Biochemist: A tyrosine stands out from a helix of our target, a bacterial SAP domain-containing protein, and both helices of a 63-residue minibinder close around it.

The target is: MSVNARDLLVLHTNVNRLVGEEIFANKCLANNDVQIMNSIKKLIEAELLTTTNDFEVSIYKKTRPELQSILKSFGIKTTGNKPDLIKRIDDNFHIINNLDLPYVYIPTKKGEEILKKTEYLTSFIYSYKISLERAYYMVENYIDENCDDKVAEIYKFEFQRRYENGEFDFNDLYDFELNALIEHYTKKVKRLW

The starting binder is: MREVILDDIRFFERYKNDQLRKVERKYKREGDYEALERARREIRGAYRRIARRLREILAELDR

In silico complex, binder last:
């Protein structure tokens, strides 16, 4: 059972999310909740995703008021910021005997590598000109796996394909792919600031 | 990212030159030299706008 582009999008959107609170990135595109759970199953079977209730992961899913309530119920000081409260719970773990540690989705080591290689998919969630599936196909078949900027290469590859197939009016030569590329670079520069 | 943007400028220049060659062959074959000059201006203008936009991003990156 091979993992497809939509399964990988489910990986990106559900890492570090509570089990039972699974989502698809775009509710307007998610019209089949069964597909989300099928994708989760496939990701676990492919050893890209797993679950844990380890304290150091699960406890951070609790809000500050929830952490304070836990400490108060054992007569322990409730002052401080969230890291202070978590440390205090950890220091008193031997007496806190009903701590609810919910399961959280985490990536495996293999999953972490795939997340890095497929980050570009998140740029095509809402794209109707280049679908999520088409972007995935281009990277898997035509774009160097190790290139620094797969989003940019996708737009350049699509430009080249359309040009070579005669799909351009020469008066419109640089319209869509150029504007998308410029917008992509503009966003990257703003993130560095 | 700087080298990627510089490569992009060269990438689009390659297609500008290819398109100039194609319109030259087409309009010389048809004998329409006025259309050839219009097409040349449009193709070169489009590339200059692309190169300018990409160089502006390079300048932002260097600030």

Structural biologist: That is the target's Tyr185; every residue we number above 63 belongs to the target. Structures and verdicts on binding alike are predictions from a modeled interface, not measurements.

Biochemist: The first candidate swaps the binder's aspartate 8 to valine. Asp8 forms a salt bridge with the target's Lys156 and hydrogen-bonds to Tyr185. What happens?

Structural biologist: The swap is expected to hurt. The binder has no reliable placement, perhaps because valine offers those polar groups no partner.

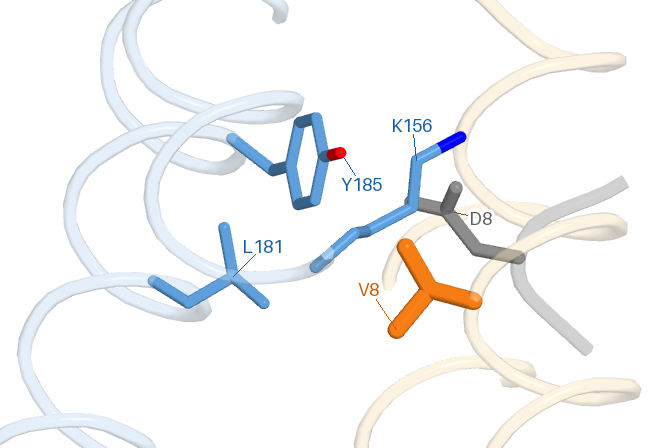
Aspartate 8 to valine, with the old side chain gray, the new one orange, and the target's Lys156, Leu181 and Tyr185 blue. These views use one predicted model apiece and draw its polar contacts as dashes; the text follows the consensus of the predictions, so the two can differ.

Biochemist: What about phenylalanine 11 to leucine, tyrosine 15 to phenylalanine and isoleucine 50 to asparagine? Phe11 rests on Lys156 and Phe159, Tyr15 on Phe159, Gln160 and Tyr163, and Ile50 on Leu178.

Structural biologist: Little change is expected, so the start stands. Leu11 only grazes the target, Phe15 keeps its packing without the hydrogen bond to Gln160, and Asn50 meets Leu178 and Ile182.

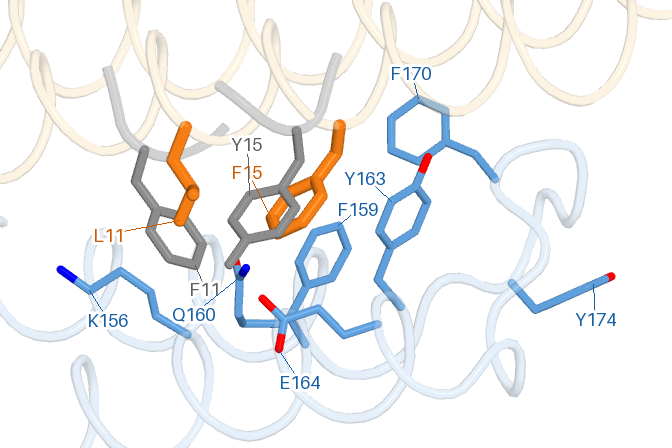
Tyrosine 15 to phenylalanine and phenylalanine 11 to leucine, near the target's Lys156, Phe159, Gln160 and Tyr163.

Biochemist: And aspartate 8 to asparagine, phenylalanine 12 to leucine and tyrosine 27 to alanine? Asp8 holds Lys156 and Tyr185, Phe12 touches Phe159 and Leu181, and Tyr27 has no lasting contact.

Structural biologist: Together they are expected to hurt. No dependable arrangement emerges, and I cannot single out a culprit.

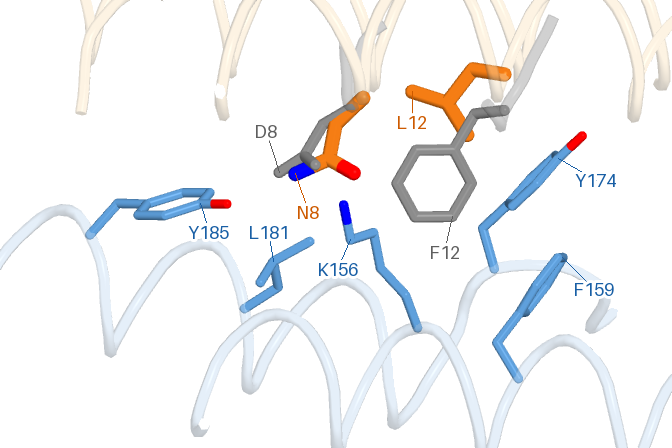
Aspartate 8 to asparagine and phenylalanine 12 to leucine, overlaid on the earlier pose by the target's Lys156, Phe159 and Tyr185.

Biochemist: Val4 leans on Tyr185. How does valine 4 to asparagine fare?

Structural biologist: It is expected to help, giving the best design so far. Asn4 hydrogen-bonds to Asp148, suggesting that this acidic edge suits a polar side chain.

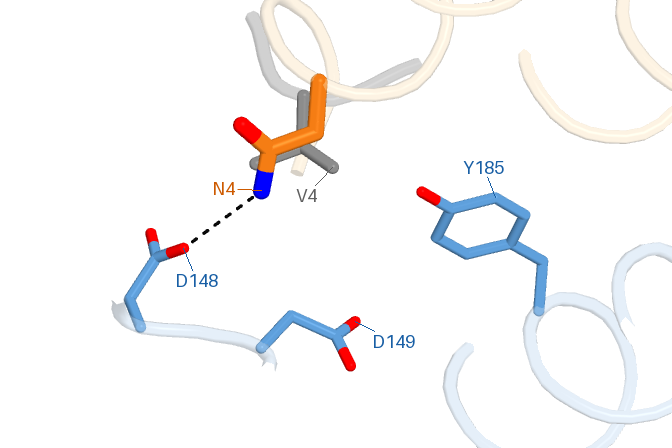
Valine 4 to asparagine, beside the target's Asp148, Asp149 and Tyr185.

Biochemist: With Asn4 kept, what of isoleucine 43 to histidine? Ile43 touches Phe170.

Structural biologist: It is expected to make little difference and is dropped. His43 has no steady partner and Asn4 loses Asp148, but the binder's Lys16 pairs with Asp175 and its Lys22 bonds to Tyr163, possibly compensating.

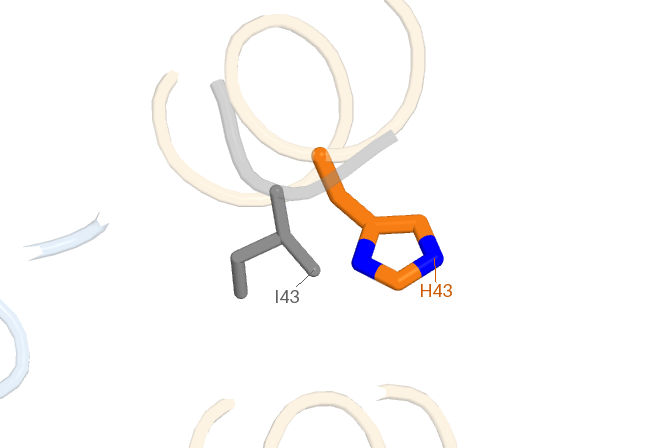
Isoleucine 43 to histidine, with the old binder overlaid on the new pose.

Biochemist: Met1 lies against Tyr185, Lys188 and Val189. What does methionine 1 to tryptophan do?

Structural biologist: That is expected to hurt badly. Trp1 touches the same residues, so the contacts leave the loss unexplained.

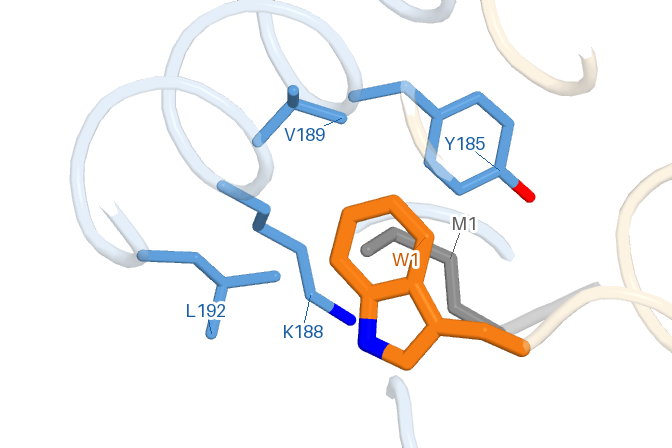
Methionine 1 to tryptophan, among the target's Tyr185, Lys188, Val189 and Leu192.

Biochemist: How about asparagine 4 to histidine, isoleucine 5 to methionine and isoleucine 50 to tyrosine? Their present partners are Asp148, Tyr185 and Leu178, respectively.

Structural biologist: The expected result is a tie, so none is kept. His4 sits against Asp148 and Asp149, Met5 retains Tyr185, and Tyr50 spans Leu178 and Ile182. Each seems to cover much the same ground as its predecessor.

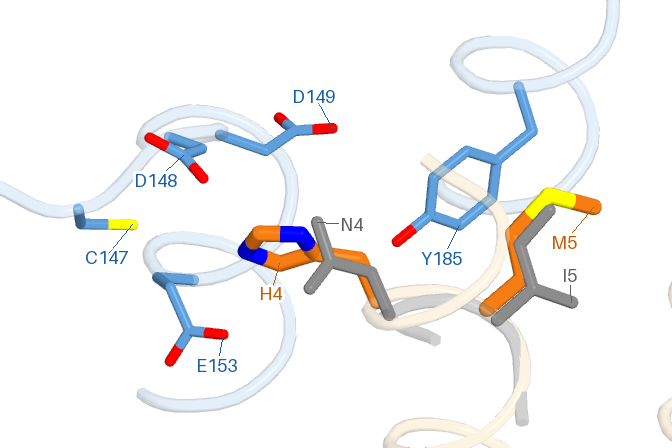
Asparagine 4 to histidine and isoleucine 5 to methionine, near the target's Asp148, Asp149 and Tyr185.

Biochemist: Take aspartate 8 to threonine, alanine 46 to leucine and isoleucine 57 to valine. Asp8 bridges Lys156 and Tyr185, Ala46 just brushes Phe170, and Ile57 meets Ile182 and Tyr185.

Structural biologist: This candidate is expected to help, and all three swaps join the best design so far. Thr8 gives up the salt bridge but still hydrogen-bonds to Tyr185, Leu46 reaches Phe170 and Tyr174, and Val57 stays on Tyr185. Asn4 moves from Asp148 to Glu153 and Tyr185. Covering the aromatic patch may contribute, though no swap is isolated. Position 8 apparently can do without a charge.

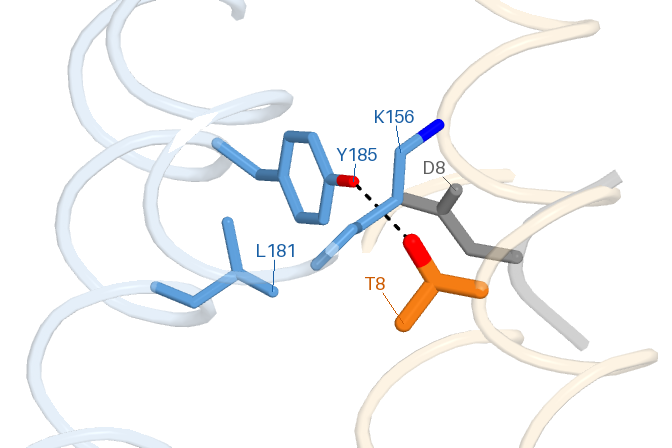
Aspartate 8 to threonine, beside the target's Lys156, Leu181 and Tyr185.

Biochemist: From there, glutamate 60 to asparagine? Glu60 skims Val189 and Trp193.

Structural biologist: It is expected to hurt a great deal. Asn60 skims the same pair, while distant Asn4 loses hydrogen bonds to Glu153 and Tyr185. Local contacts offer no explanation; asparagine's poor fit in helices might.

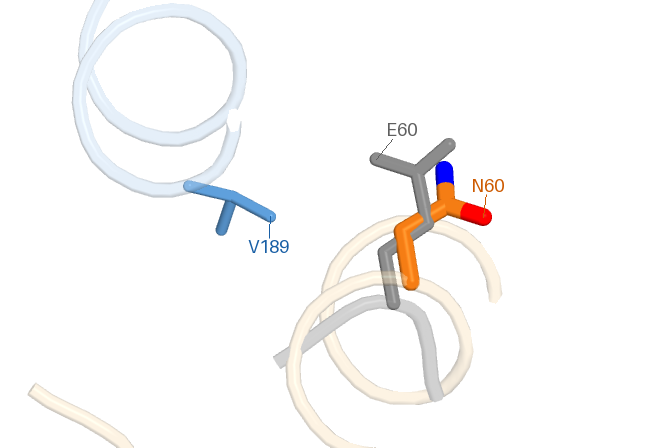
Glutamate 60 to asparagine, near the target's Val189.

Biochemist: Gln19 now only grazes Phe170. What about glutamine 19 to tryptophan?

Structural biologist: The swap is expected to hurt. Trp19 nestles against Tyr163, Phe168 and Phe170, but Asn4 loses Glu153 and part of its hold on Tyr185. Bulk at one end may unsettle the other.

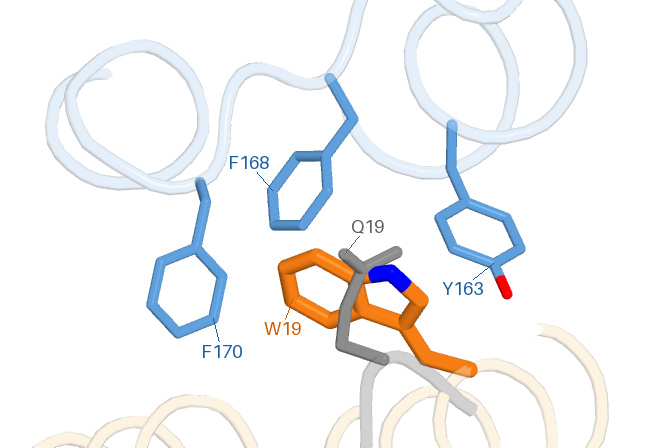
Glutamine 19 to tryptophan, by the target's Tyr163, Phe168 and Phe170.

Biochemist: Consider phenylalanine 11 to methionine, arginine 48 to glutamate and alanine 51 to valine. Phe11 now contacts Phe159, Gln160, Tyr163 and Phe168; the others have no steady target partner.

Structural biologist: Predicted binding is about level, so they are set aside. Met11 lies on Lys156 and Phe159. Tyr15 gains a bond to the Gln160 backbone but leaves Phe168, and Asn4 shifts back to Asp148, so gains and losses may cancel.

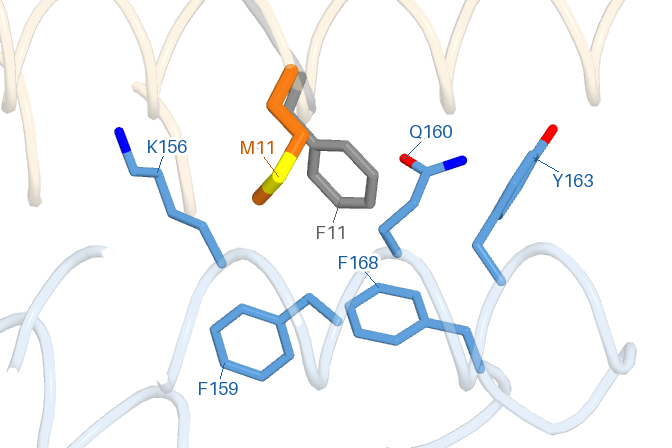
Phenylalanine 11 to methionine, among the target's Lys156, Phe159, Gln160, Tyr163 and Phe168.

Biochemist: And aspartate 18 to tryptophan, isoleucine 43 to leucine and leucine 61 to phenylalanine? Asp18 hydrogen-bonds to Tyr163, Ile43 touches Phe170, and Leu61 touches Val189.

Structural biologist: They are expected to hurt severely, leaving no trustworthy model of the complex. Losing aspartate's bond or crowding in large rings could be responsible.

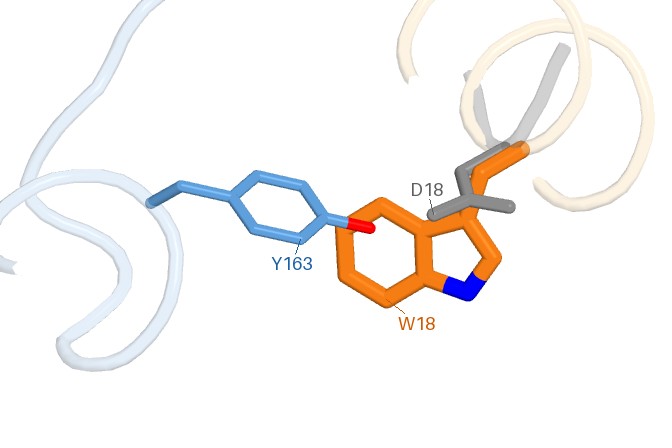
Aspartate 18 to tryptophan, overlaid on the earlier pose by the target's Tyr163.

Biochemist: What of aspartate 7 to glycine, leucine 46 to aspartate and leucine 54 to aspartate? Asp7 forms a salt bridge with Lys156, Leu46 covers Phe170 and Tyr174, and Leu54 meets Tyr185.

Structural biologist: This set is expected to hurt greatly, and the binder's position becomes uncertain. Burying charges is costly and glycine loosens helices, so any of the three could be to blame.

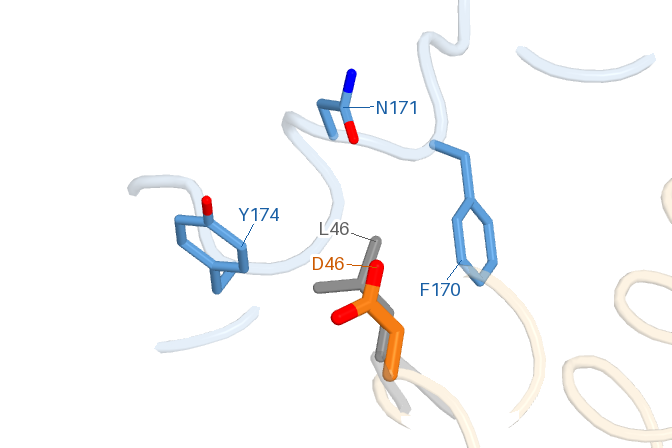
Leucine 46 to aspartate, overlaid on the earlier pose by the target's Phe170, Asn171 and Tyr174.

Biochemist: Arg53 hydrogen-bonds to Asn179 and lies along Ile182. How does arginine 53 to lysine do?

Structural biologist: It is expected to hurt. Lys53 keeps Ile182 but loses Asn179, which suggests that arginine's reach and bonding geometry matter beyond its charge.

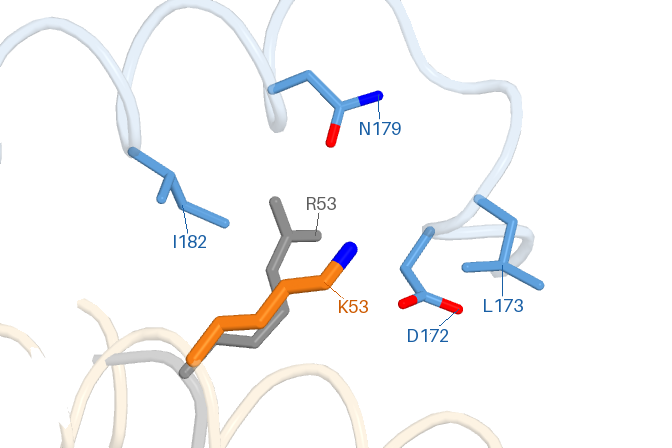
Arginine 53 to lysine, near the target's Asn179 and Ile182.

Biochemist: And arginine 14 to serine? Arg14 hardly reaches Gln160.

Structural biologist: That too is expected to hurt. Ser14 has no lasting contact, while Phe12 and Leu54 actually gain packing. The contacts do not account for it, though serine may weaken the helix.

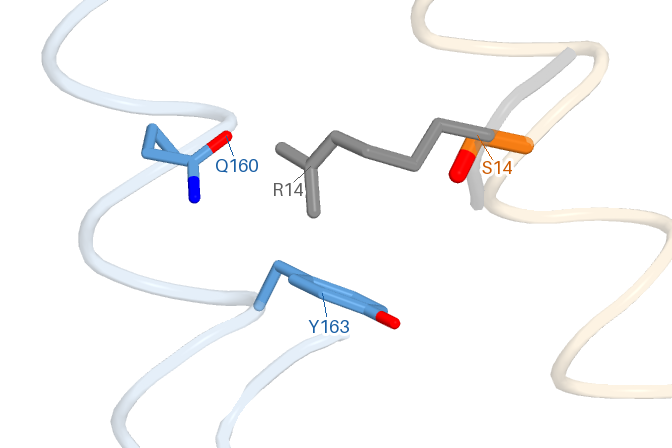
Arginine 14 to serine, near the target's Gln160 and Tyr163.

Biochemist: What about phenylalanine 12 to tyrosine, tyrosine 15 to leucine and valine 57 to methionine? Phe12 sits among Phe159, Phe168, Leu173 and Leu178. Tyr15 touches Tyr163 and Leu173 and bonds to the backbone of Phe168 and Phe170. Val57 rests on Tyr185.

Structural biologist: The combination is expected to hurt sharply, with no convincing fit. A hydroxyl in a greasy pocket and the loss of Tyr15's bonds are plausible causes, but Met57 cannot be excluded.

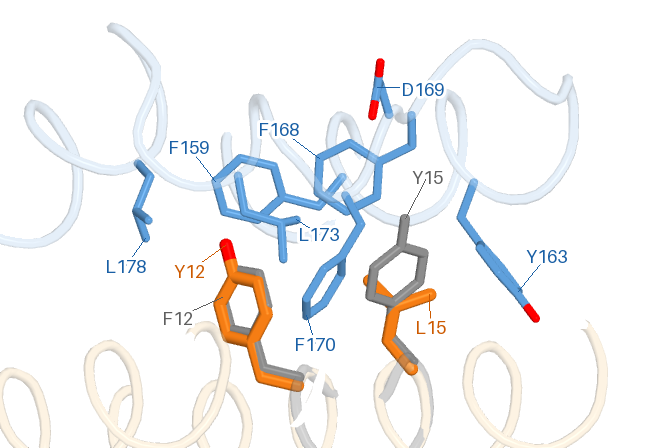
Tyrosine 15 to leucine and phenylalanine 12 to tyrosine, overlaid on the earlier pose by the target's Phe159, Tyr163, Phe168 and Phe170.

Biochemist: Then phenylalanine 11 to methionine, isoleucine 43 to threonine and alanine 51 to valine? Phe11 contacts Phe159, Gln160, Tyr163 and Phe168, Ile43 touches Phe170, and Ala51 has no regular partner.

Structural biologist: These are expected to help, and all enter the best design so far. Met11 lies on Lys156 and Phe159, Thr8 gains Lys156, and Tyr15 hydrogen-bonds to Gln160. Neither Thr43 nor Val51 steadily touches the target. Met11 and Val51 were neutral alongside Glu48, so the difference may come from adding Thr43 or retaining Arg48.

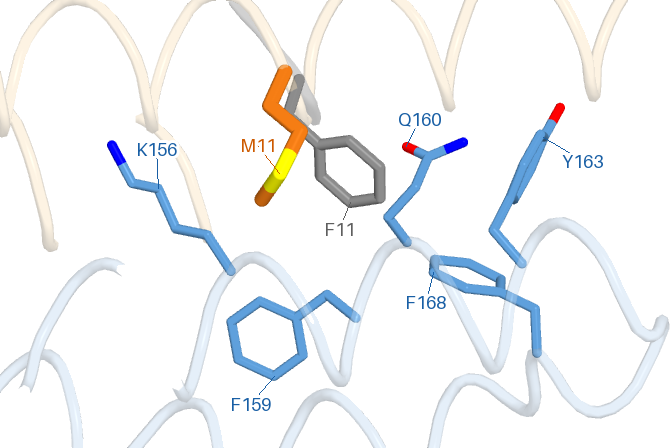
Phenylalanine 11 to methionine, beside the target's Lys156, Phe159 and Gln160.

Biochemist: How about threonine 8 to serine, alanine 35 to glycine and leucine 46 to phenylalanine? Thr8 touches Lys156 and bonds to Tyr185, Ala35 has no steady contact, and Leu46 meets Phe170.

Structural biologist: They are expected to hurt considerably. Ser8 keeps Tyr185 but loses Lys156, Phe46 touches Phe168 and Phe170, and Asp18 loses its bond to Tyr163. Altered packing or glycine's flexibility could explain it.

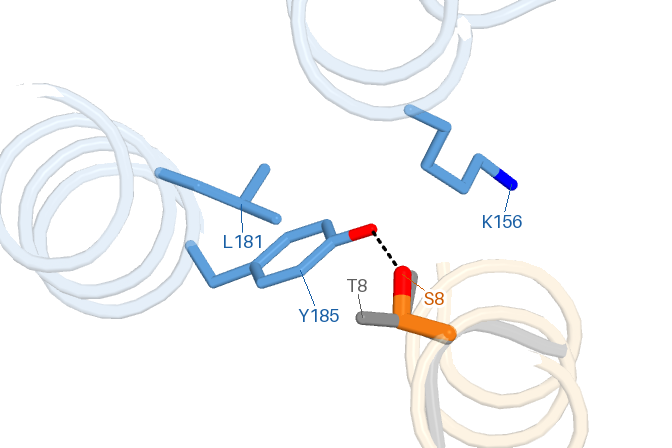
Threonine 8 to serine, beside the target's Lys156, Leu181 and Tyr185.

Biochemist: Which design comes out best overall?

Structural biologist: The one carrying Asn4, Thr8, Met11, Thr43, Leu46, Val51 and Val57. It is predicted to bind far better than the start, with a confidently modeled interface.

Its sequence is: MRENILDTIRMFERYKNDQLRKVERKYKREGDYEALERARRETRGLYRRIVRRLREVLAELDR

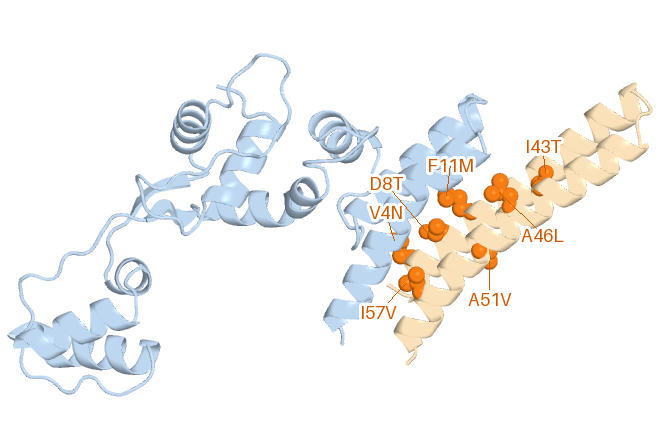
The final complex, with the target pale blue, the binder pale orange, and side chains that differ from the start as orange spheres.

Biochemist: So what does this target want from a binder?

Structural biologist: Around the target's Tyr185, the predictions favor nonpolar packing from the binder's Ile5, Leu54 and Val57, with compact hydrogen-bonding side chains at positions 4 and 8. Asn4 also engages Glu153 and Lys156, and Asp7 supplies the salt bridge to Lys156.

Across the target's aromatic patch, from Phe159 to Phe170, they favor hydrophobic Met11, Phe12 and Leu46, with Tyr15 and Asp18 bonding to Gln160 and Tyr163. They also prefer arginine at 53 to reach Asn179, and they retain Arg14 and Glu60 despite their faint contacts. Position 50 appears tolerant.

They disfavor valine at 8 and tryptophan at 1 or 19. Less certainly, since those swaps come in groups, they argue against charges on the nonpolar face and glycine within the helices.